# Side-chain swaps in a minibinder against a carboxymuconolactone decarboxylase-like protein

The target is a carboxymuconolactone decarboxylase-like domain-containing protein from Alcanivoracaceae.

Target sequence: MNTDLLQPEGGWAGPAQARLEVPPPSQRGLLFRTASRVSHLFDRPELPAVFPLLHRNPRLFWGWLFFASRLMPWGRLAAPARELLILRTAWLCRSRYEWGQHVEIAERVGVADRDILAVTRGPEAFSNTTLRTLIQACDELHQADCLSDDTWRQLQVRHNDSQLLEIMMLVGHYRMLAGVLISCGLPLEARMEDNLKAFYARIRALIQTD

Starting binder: MSATEELAELLISEVDDDIKEDIKEIFEEVKNVPPGEKAIIQLIVDEAKEGESALDALGKVLLYRN

Modelled complex:
């Protein structure tokens, strides 16, 4: 039974147990072997579980990784804004894996705990109009697959055409990925579980002092 | 020089001696790199040329380093 302090309406989606086992990372390819050899030099000593899962289809995996890398980490949106978009998308899709991964990433790119909490509440929880509009865009794409005229114009205040496309492609990409993660029942890695629990402990204290 | 060879040189210059030897062995043993993987190698090399270390770029794309 899930004991997360914060859960989306309806709870986290997906089967109770994984439908595809996460294989150990292949040690035959260049990049996986290299990443595994140097992983202890980084704060995250293991490949994200989504990588060996998707690499069950290597042809699609490398193409997917190429595309995904243009959004994160090497996108043209500011990293904190990017992570808020991903977090709201994960929340609306009810993907616990995508949520837990991106809580950790958001922390590392400087997203405040109050803003991560605000993602779970929706656009009205953001006093910053720029951030509120980004969260509103996630909700509109989720509900209607189309941005309203008002949201489009508000996004244009701080985003050029290229960035508008990136926002929509980022949200759509993470919605697609959420469907795969949920359907496969991919469990969150142990280190990410620990991080998520620590985040919830901080959130509990934050709520109590408000 | 290929992107694969360039990545090897960059990584070897950035890591400690024991890791260097393992990196050399990995790059010597892998004779064929699929085109999709080569594209990722090229991305890592390009980001290293833009001012990141190759080690940091590899960590960002494969290990979710910030």
């Amino acid at each position: 039974m899930n004991t997360d302090l914060l859960q989306p309406e309806g709870g986290w989606a997906g089967p109770a147990q994984a439908r595809l086992e996460v294989p150990p990372p292949s040690q035959r390819g260049l990049l996986f072997r290299t990443a595994s050899r140097v992983s202890h030099l980084f704060d995250r000593p293991e490949l994200p579980a989504v990588f060996p899962l998707l690499h069950r289809n290597p042809r699609l995996f490398w193409g997917w990784l190429f595309f995904a890398s243009r959004l994160m980490p090497w996108g043209r949106l500011a990293a904190p804004a990017r992570e808020l978009l991903i977090l709201r998308t994960a929340w609306l899709c009810r993907s616990r894996y995508e949520w837990g991964q991106h809580v950790e990433i958001a922390e590392r790119v400087g997203v405040a705990d109050r803003d991560i909490l605000a993602v779970t509440r929706g656009p009205e929880a953001f006093s910053n109009t720029t951030l509120r509009t980004l969260i509103q865009a996630c909700d509109e794409l989720h509900q209607a697959d189309c941005l309203s005229d008002d949201t489009w114009r508000q996004l244009q205040v701080r985003h050029n055409d290229s960035q508008l496309l990136e926002i929509m492609m980022l949200v759509g990409h993470y919605r697609m990925l959420a469907g795969v993660l949920i359907s496969c029942g991919l469990p969150l890695e142990a280190r990410m579980e620990d991080n998520l629990k620590a985040f919830y402990a901080r959130i509990r204290a934050l709520i109590q002092t408000d | 020089m290929s992107a694969t060879e360039e990545l090897a040189e960059l990584l070897i210059s950035e890591v400690d001696d024991d890791i260097k030897e393992d990196i050399k062995e990995i790059f010597e043993e892998v004779k064929n790199v699929p085109p999709g993987e080569k594209a990722i190698i090229q991305l890592i090399v390009d980001e290293a040329k833009e001012g990141e270390s190759a080690l940091d770029a590899l960590g960002k794309v494969l290990l979710y380093r910030n």

All structures and effects described here are computed predictions of the binding interface, not measurements.

## 1. A39V, L43I and L62I

The candidate carrying A39V, L43I and L62I scores far below the starting binder, which remains the parent sequence. It cannot be placed reliably on the target. In the parent, binder A39 and L43 touch target F66, while binder L62 sits among target L31, F32, A35 and F51. Side chains that branch near the backbone may fit these hydrophobic sites poorly, although no swap is isolated.

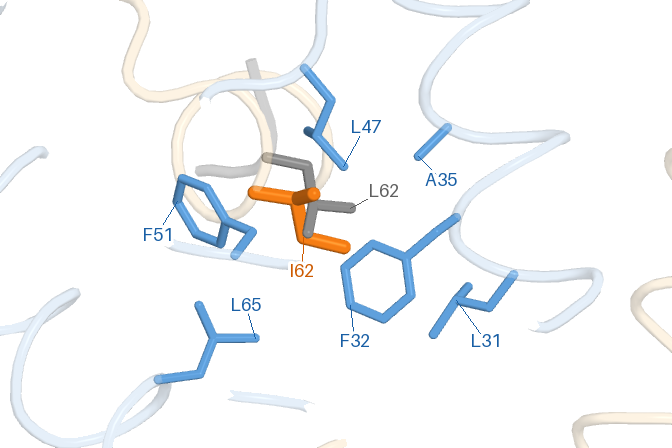
Binder L62I beside target L31, F32, A35 and F51, with the old side chain gray, the new one orange and target residues blue. In every panel, a dashed line is a polar contact in that particular model; the text counts only contacts that most of the models share.

## 2. I41W and E47V

The predicted effect of I41W with E47V is strongly negative, and no dependable complex emerges. In the parent's third helix, I41 meets target L31 and E47 lies against target W74. Tryptophan may crowd the first site, or valine may fall short of the second.

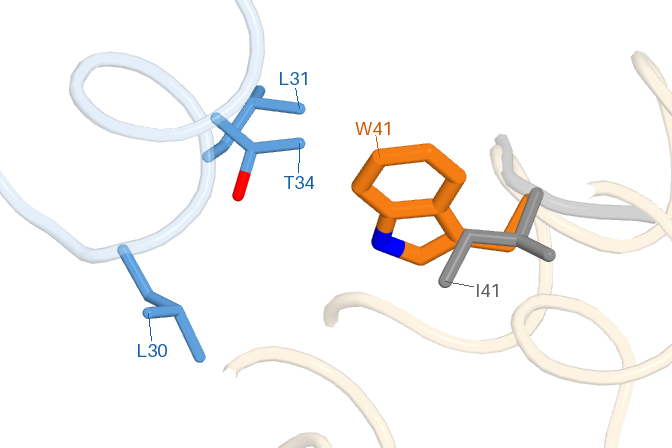
Binder I41W beside target L30, L31 and T34.

## 3. E37K, A57N and V61A

With E37K, A57N and V61A, binding is much less likely, by the model, and the binder's position is uncertain. Parent E37 hydrogen-bonds to the backbone of target L30 and L31, at the start of a helix, where negative charge is generally favored over lysine. The other swaps may disturb the packing of binder A57 and V61 against target W74.

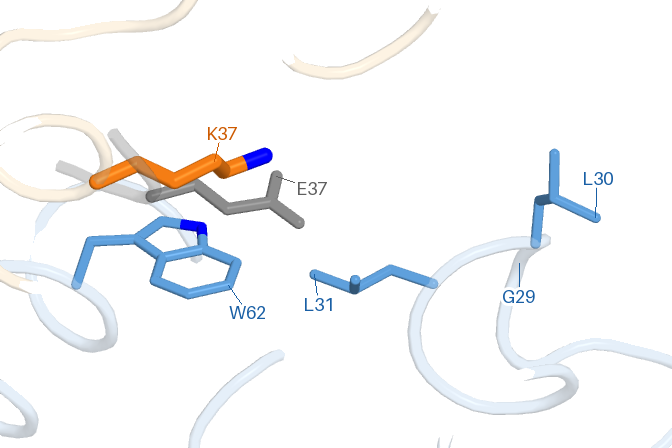
Binder E37K beside target G29, L30, L31 and W62.

## 4. D18E, I26N and G36V

Together, D18E, I26N and G36V score far below the parent sequence. In the binder's second helix, D18 forms a salt bridge with target R37 that the longer glutamate loses. Binder N26 adds hydrogen bonds to target R33 and T34, and binder V36 rests against target W62, but these gains apparently do not compensate.

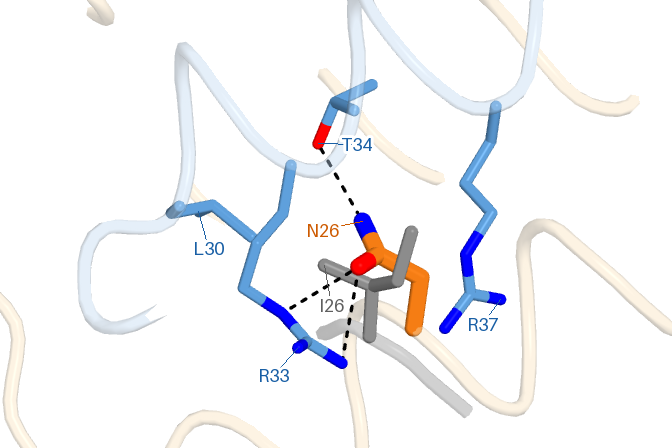
Binder I26N beside target L30, R33, T34 and R37.

## 5. L7Q, E29D and L62I

L7Q, E29D and L62I have a large negative predicted effect, leaving no credible binding arrangement. Binder L7 only grazes target L31, so glutamine might instead unsettle the binder's fold. Aspartate shortens the side chain that pairs with target R33, and L62I again comes under suspicion.

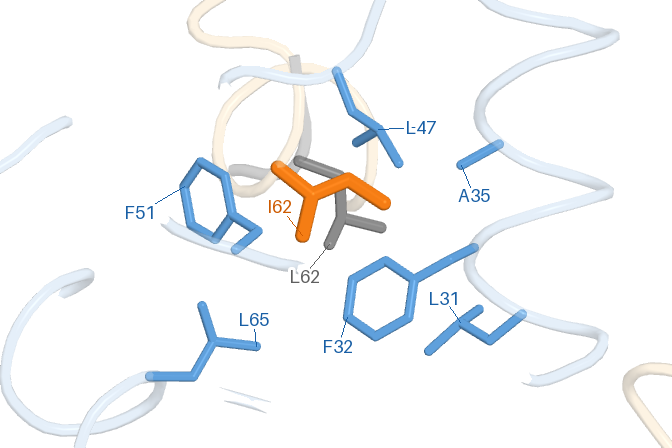
Binder L62I among target L31, F32, A35, L47, F51 and L65.

## 6. F27M, E37S and L62T

The model finds the candidate with F27M, E37S and L62T much less likely to bind and cannot position it reliably. All three parent residues contact target L30 or L31, so the swaps may jointly weaken that patch. Threonine would also bring a hydroxyl into a hydrophobic site.

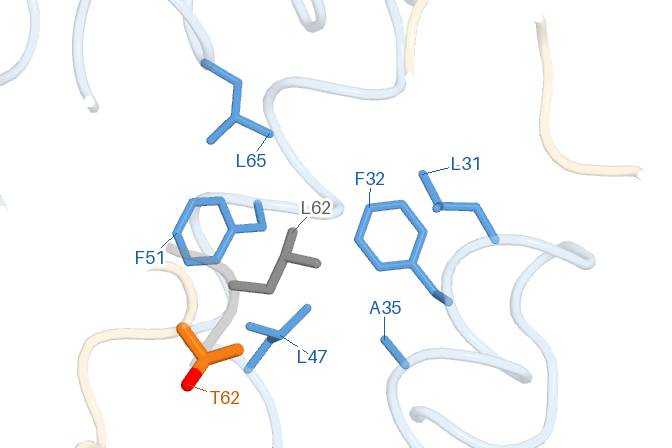
Binder L62T beside target L31, F32, A35 and F51.

## 7. G36P and E37S

Pairing G36P with E37S scores far below the parent sequence. Both new residues touch target W62, but serine lacks glutamate's hydrogen bonds to the backbone of target L30 and L31. Losing that anchor is a plausible cause, though proline may also alter the start of the binder's third helix.

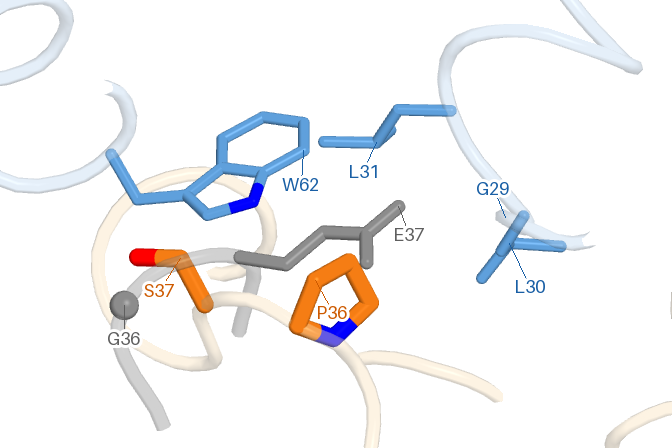
Binder E37S and G36P beside target L30, L31 and W62.

## 8. I26L, E47Y and L63E

For I26L, E47Y and L63E, the predicted effect is negative. Binder L26 still meets target R33, and Y47 keeps target W74 while hydrogen-bonding to target R70. Binder position 63 exchanges its packing against target S39, F42, E46 and L47 for P48, F51 and M72, plus a backbone hydrogen bond to target R44. Placing a charge among these nonpolar residues may be costly, and binder L62 also loses target L31 and A35.

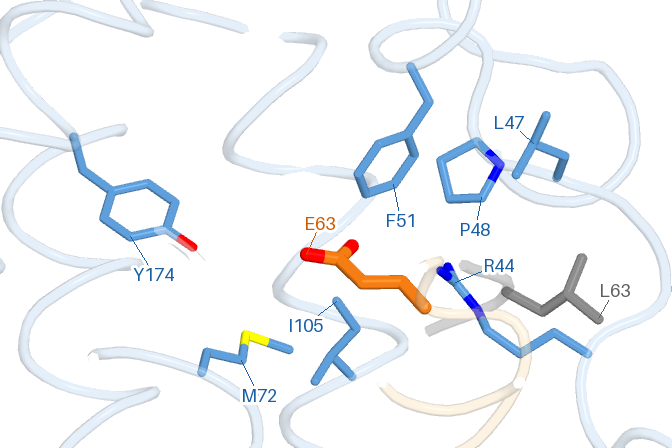
Binder L63E beside target R44, P48, F51 and M72.

## 9. V30E and A39I

For V30E and A39I, the predicted effect is positive, and both enter the parent sequence. In a binder loop, V30 touches only target L30. Glutamate keeps this contact and adds a salt bridge to target R33 and a hydrogen bond to the backbone of target G29, suiting a site where charged and nonpolar surfaces meet. Binder I39, like alanine before it, contacts target F66. Either swap could contribute.

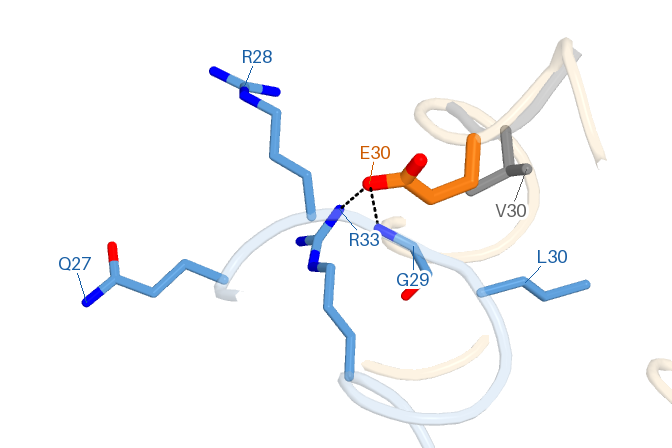
Binder V30E beside target G29, L30 and R33.

## 10. D22A and L43W

D22A with L43W scores below the new parent sequence. Binder W43 retains target F66 and W74 and extends to S69 and R70. However, alanine removes a salt bridge to target R37, and binder D18 loses its own bridge to that arginine. The lost charge pairing may outweigh the broader packing.

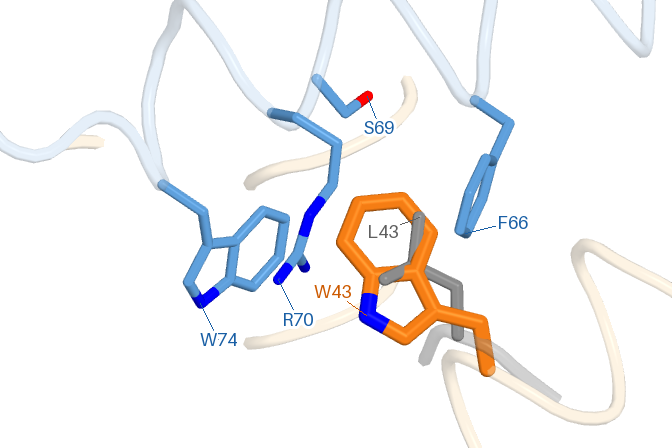
Binder L43W beside target F66, S69, R70 and W74.

## 11. E47K, L62F and N66I

The candidate with E47K, L62F and N66I scores about level with the parent sequence, which is retained. Binder K47 replaces a salt bridge to target R70 with a nearby like charge. Binder F62 stays in its hydrophobic site, exchanging target F32 for W62 and L65. Where binder N66 makes little contact, I66 reaches a target patch including V50, H102 and Y174. Packing gains and repulsion may cancel.

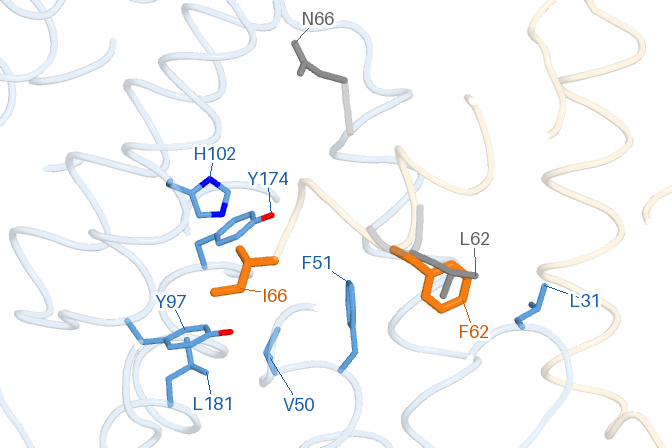
Binder L62F and N66I with target L31, V50, F51, H102 and Y174.

## 12. E30N, Y64E and N66P

The predicted effect of E30N, Y64E and N66P is roughly neutral, and none is kept. Binder N30 still touches target G29 and L30 but loses the bridge to R33. Binder E64 gives up tyrosine's packing around target P48, F51 and M72, and binder P66 remains peripheral. The contacts do not explain why these losses cost so little.

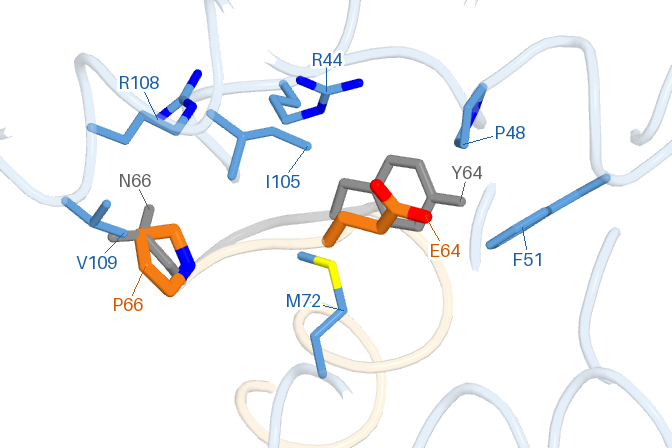
Binder Y64E and N66P with target R44, F51, I105 and R108.

## 13. L58T, L62P and Y64L

By the model, L58T, L62P and Y64L make binding far less likely, with no trustworthy placement. All lie in the binder's fourth helix, where L58 covers target T34 and A35, and both L62 and Y64 meet target F51. Proline may break this helix, although its effect cannot be separated from the others.

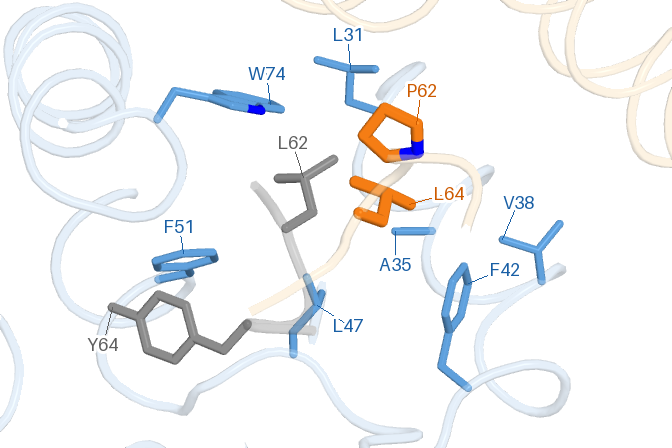
Binder Y64L and L62P, laid onto the parent's pose, with target L31, A35, F42 and F51.

## 14. F27Q, I40Y and R65I

F27Q, I40Y and R65I together score far below the parent sequence. Binder Q27 nearly loses target L30, while I65 maintains contact with target F42. Binder Y40 keeps isoleucine's target partners, L31, W62, L65 and F66, and hydrogen-bonds to target S69. Its bulk may displace neighbors, since binder K60 and V61 lose target W74 and L65, respectively.

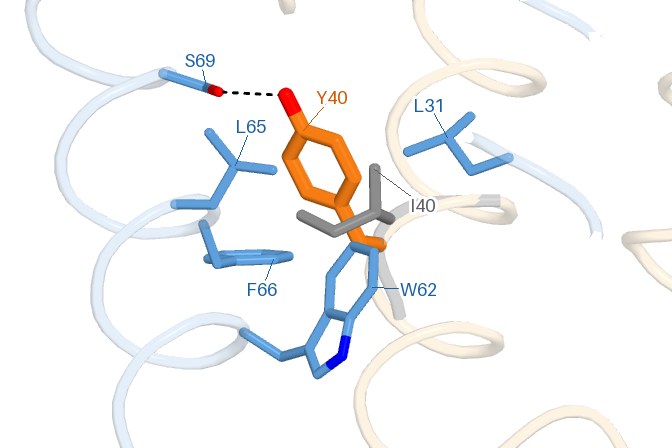
Binder I40Y among target L31, W62, L65, F66 and S69.

## 15. L58T and G59F

Combining L58T and G59F has a strongly negative predicted effect. Binder T58 loses leucine's contacts with target T34 and A35, while F59 presses against target A35, V38 and S39. Further away, the binder's D18 salt bridge and some E30 packing disappear, suggesting that a ring in place of glycine shifts the whole binder.

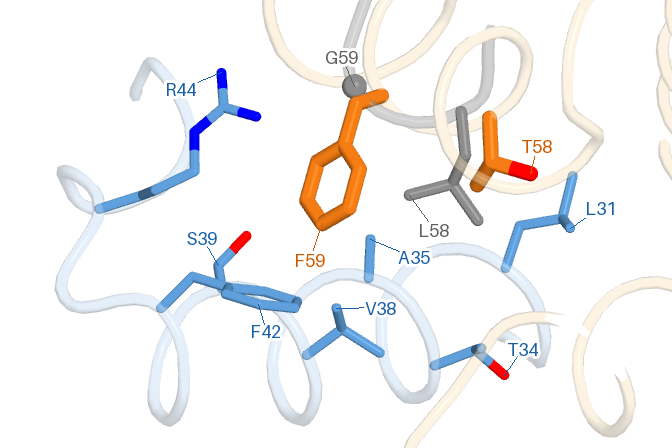
Binder G59F and L58T beside target T34, A35, V38 and S39.

## 16. Y64L, R65Y and N66P

By the model, Y64L, R65Y and N66P make binding more likely, and this candidate becomes the parent sequence. The binder's C-terminal residues redistribute their contacts. L64 meets target F42 and keeps the backbone hydrogen bond to target R108, while Y65 covers target M72, P73 and I105. Binder P66 settles against target P48, F51, Q101 and I105, with a backbone hydrogen bond to target H102. Because the same proline hardly engages in candidate 12, its fit probably depends on its neighbors.

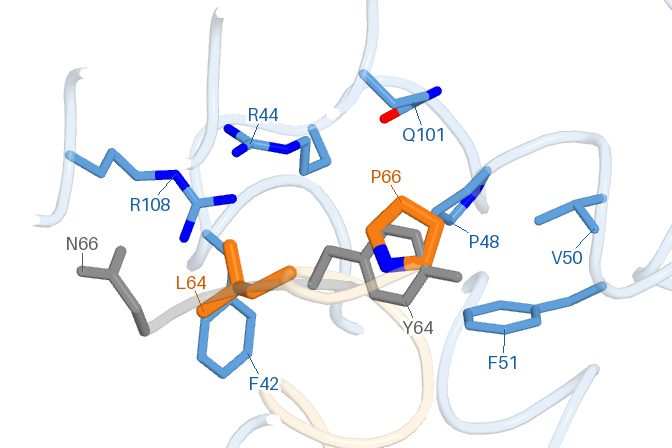
Binder Y64L and N66P with target F42, P48, F51, Q101 and R108.

## 17. I39A, Q42R and L62F

I39A, Q42R and L62F leave predicted binding essentially unchanged, so the parent sequence stands. Binder A39 still touches target F66, and position 42 makes no lasting contact before or after. Binder F62 keeps leucine's partners and adds target W62. Barring offsetting effects, phenylalanine seems tolerated and isoleucine at 39 dispensable.

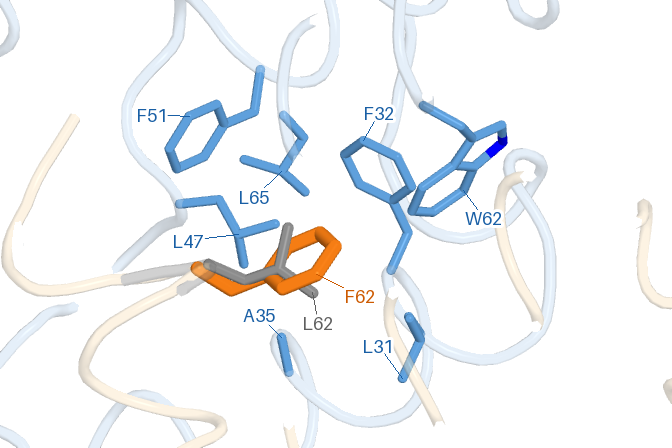
Binder L62F among target L31, F32, A35, W62 and L65.

## The resulting design and what the predictions favor

The best design is candidate 16, which scores above the starting binder and carries V30E, A39I, Y64L, R65Y and N66P.

Final binder: MSATEELAELLISEVDDDIKEDIKEIFEEEKNVPPGEKIIIQLIVDEAKEGESALDALGKVLLLYP

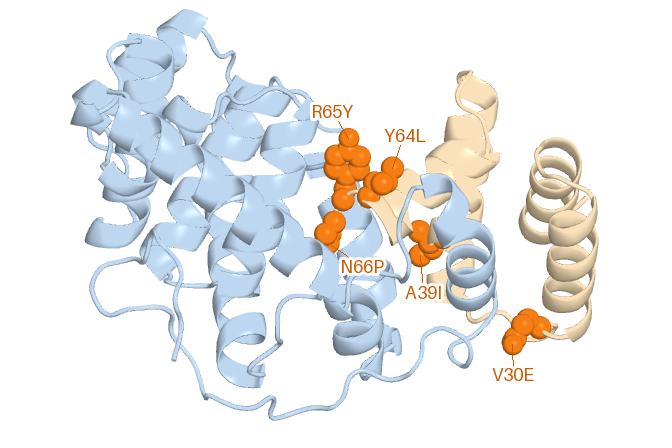
The final complex, with the target pale blue, the binder pale orange and side chains that differ from the start as orange spheres.

Since every candidate combines swaps, preferences at single positions are inferences. The predictions favor a hydrophobic center, with binder F27, I40, I41, V61 and L62 covering target L30, L31, W62 and L65, and binder L43 beside target F66 and W74. Around it they favor acidic binder residues: D18 and D22 for target R37, E29 for target R33, and E37 for the backbone of target L30 and L31. Glutamate suits binder position 30, though asparagine appears tolerated. At binder positions 64 to 66, leucine, tyrosine and proline are favored as a group.

The predictions favor leucine or phenylalanine at binder position 62 and argue against isoleucine, threonine or proline there. They also discourage replacing binder E37, losing the salt bridges to target R37, putting polar residues at binder positions 27, 58 or 63, and placing large rings at 40, 41 or 59, even where those rings add contacts.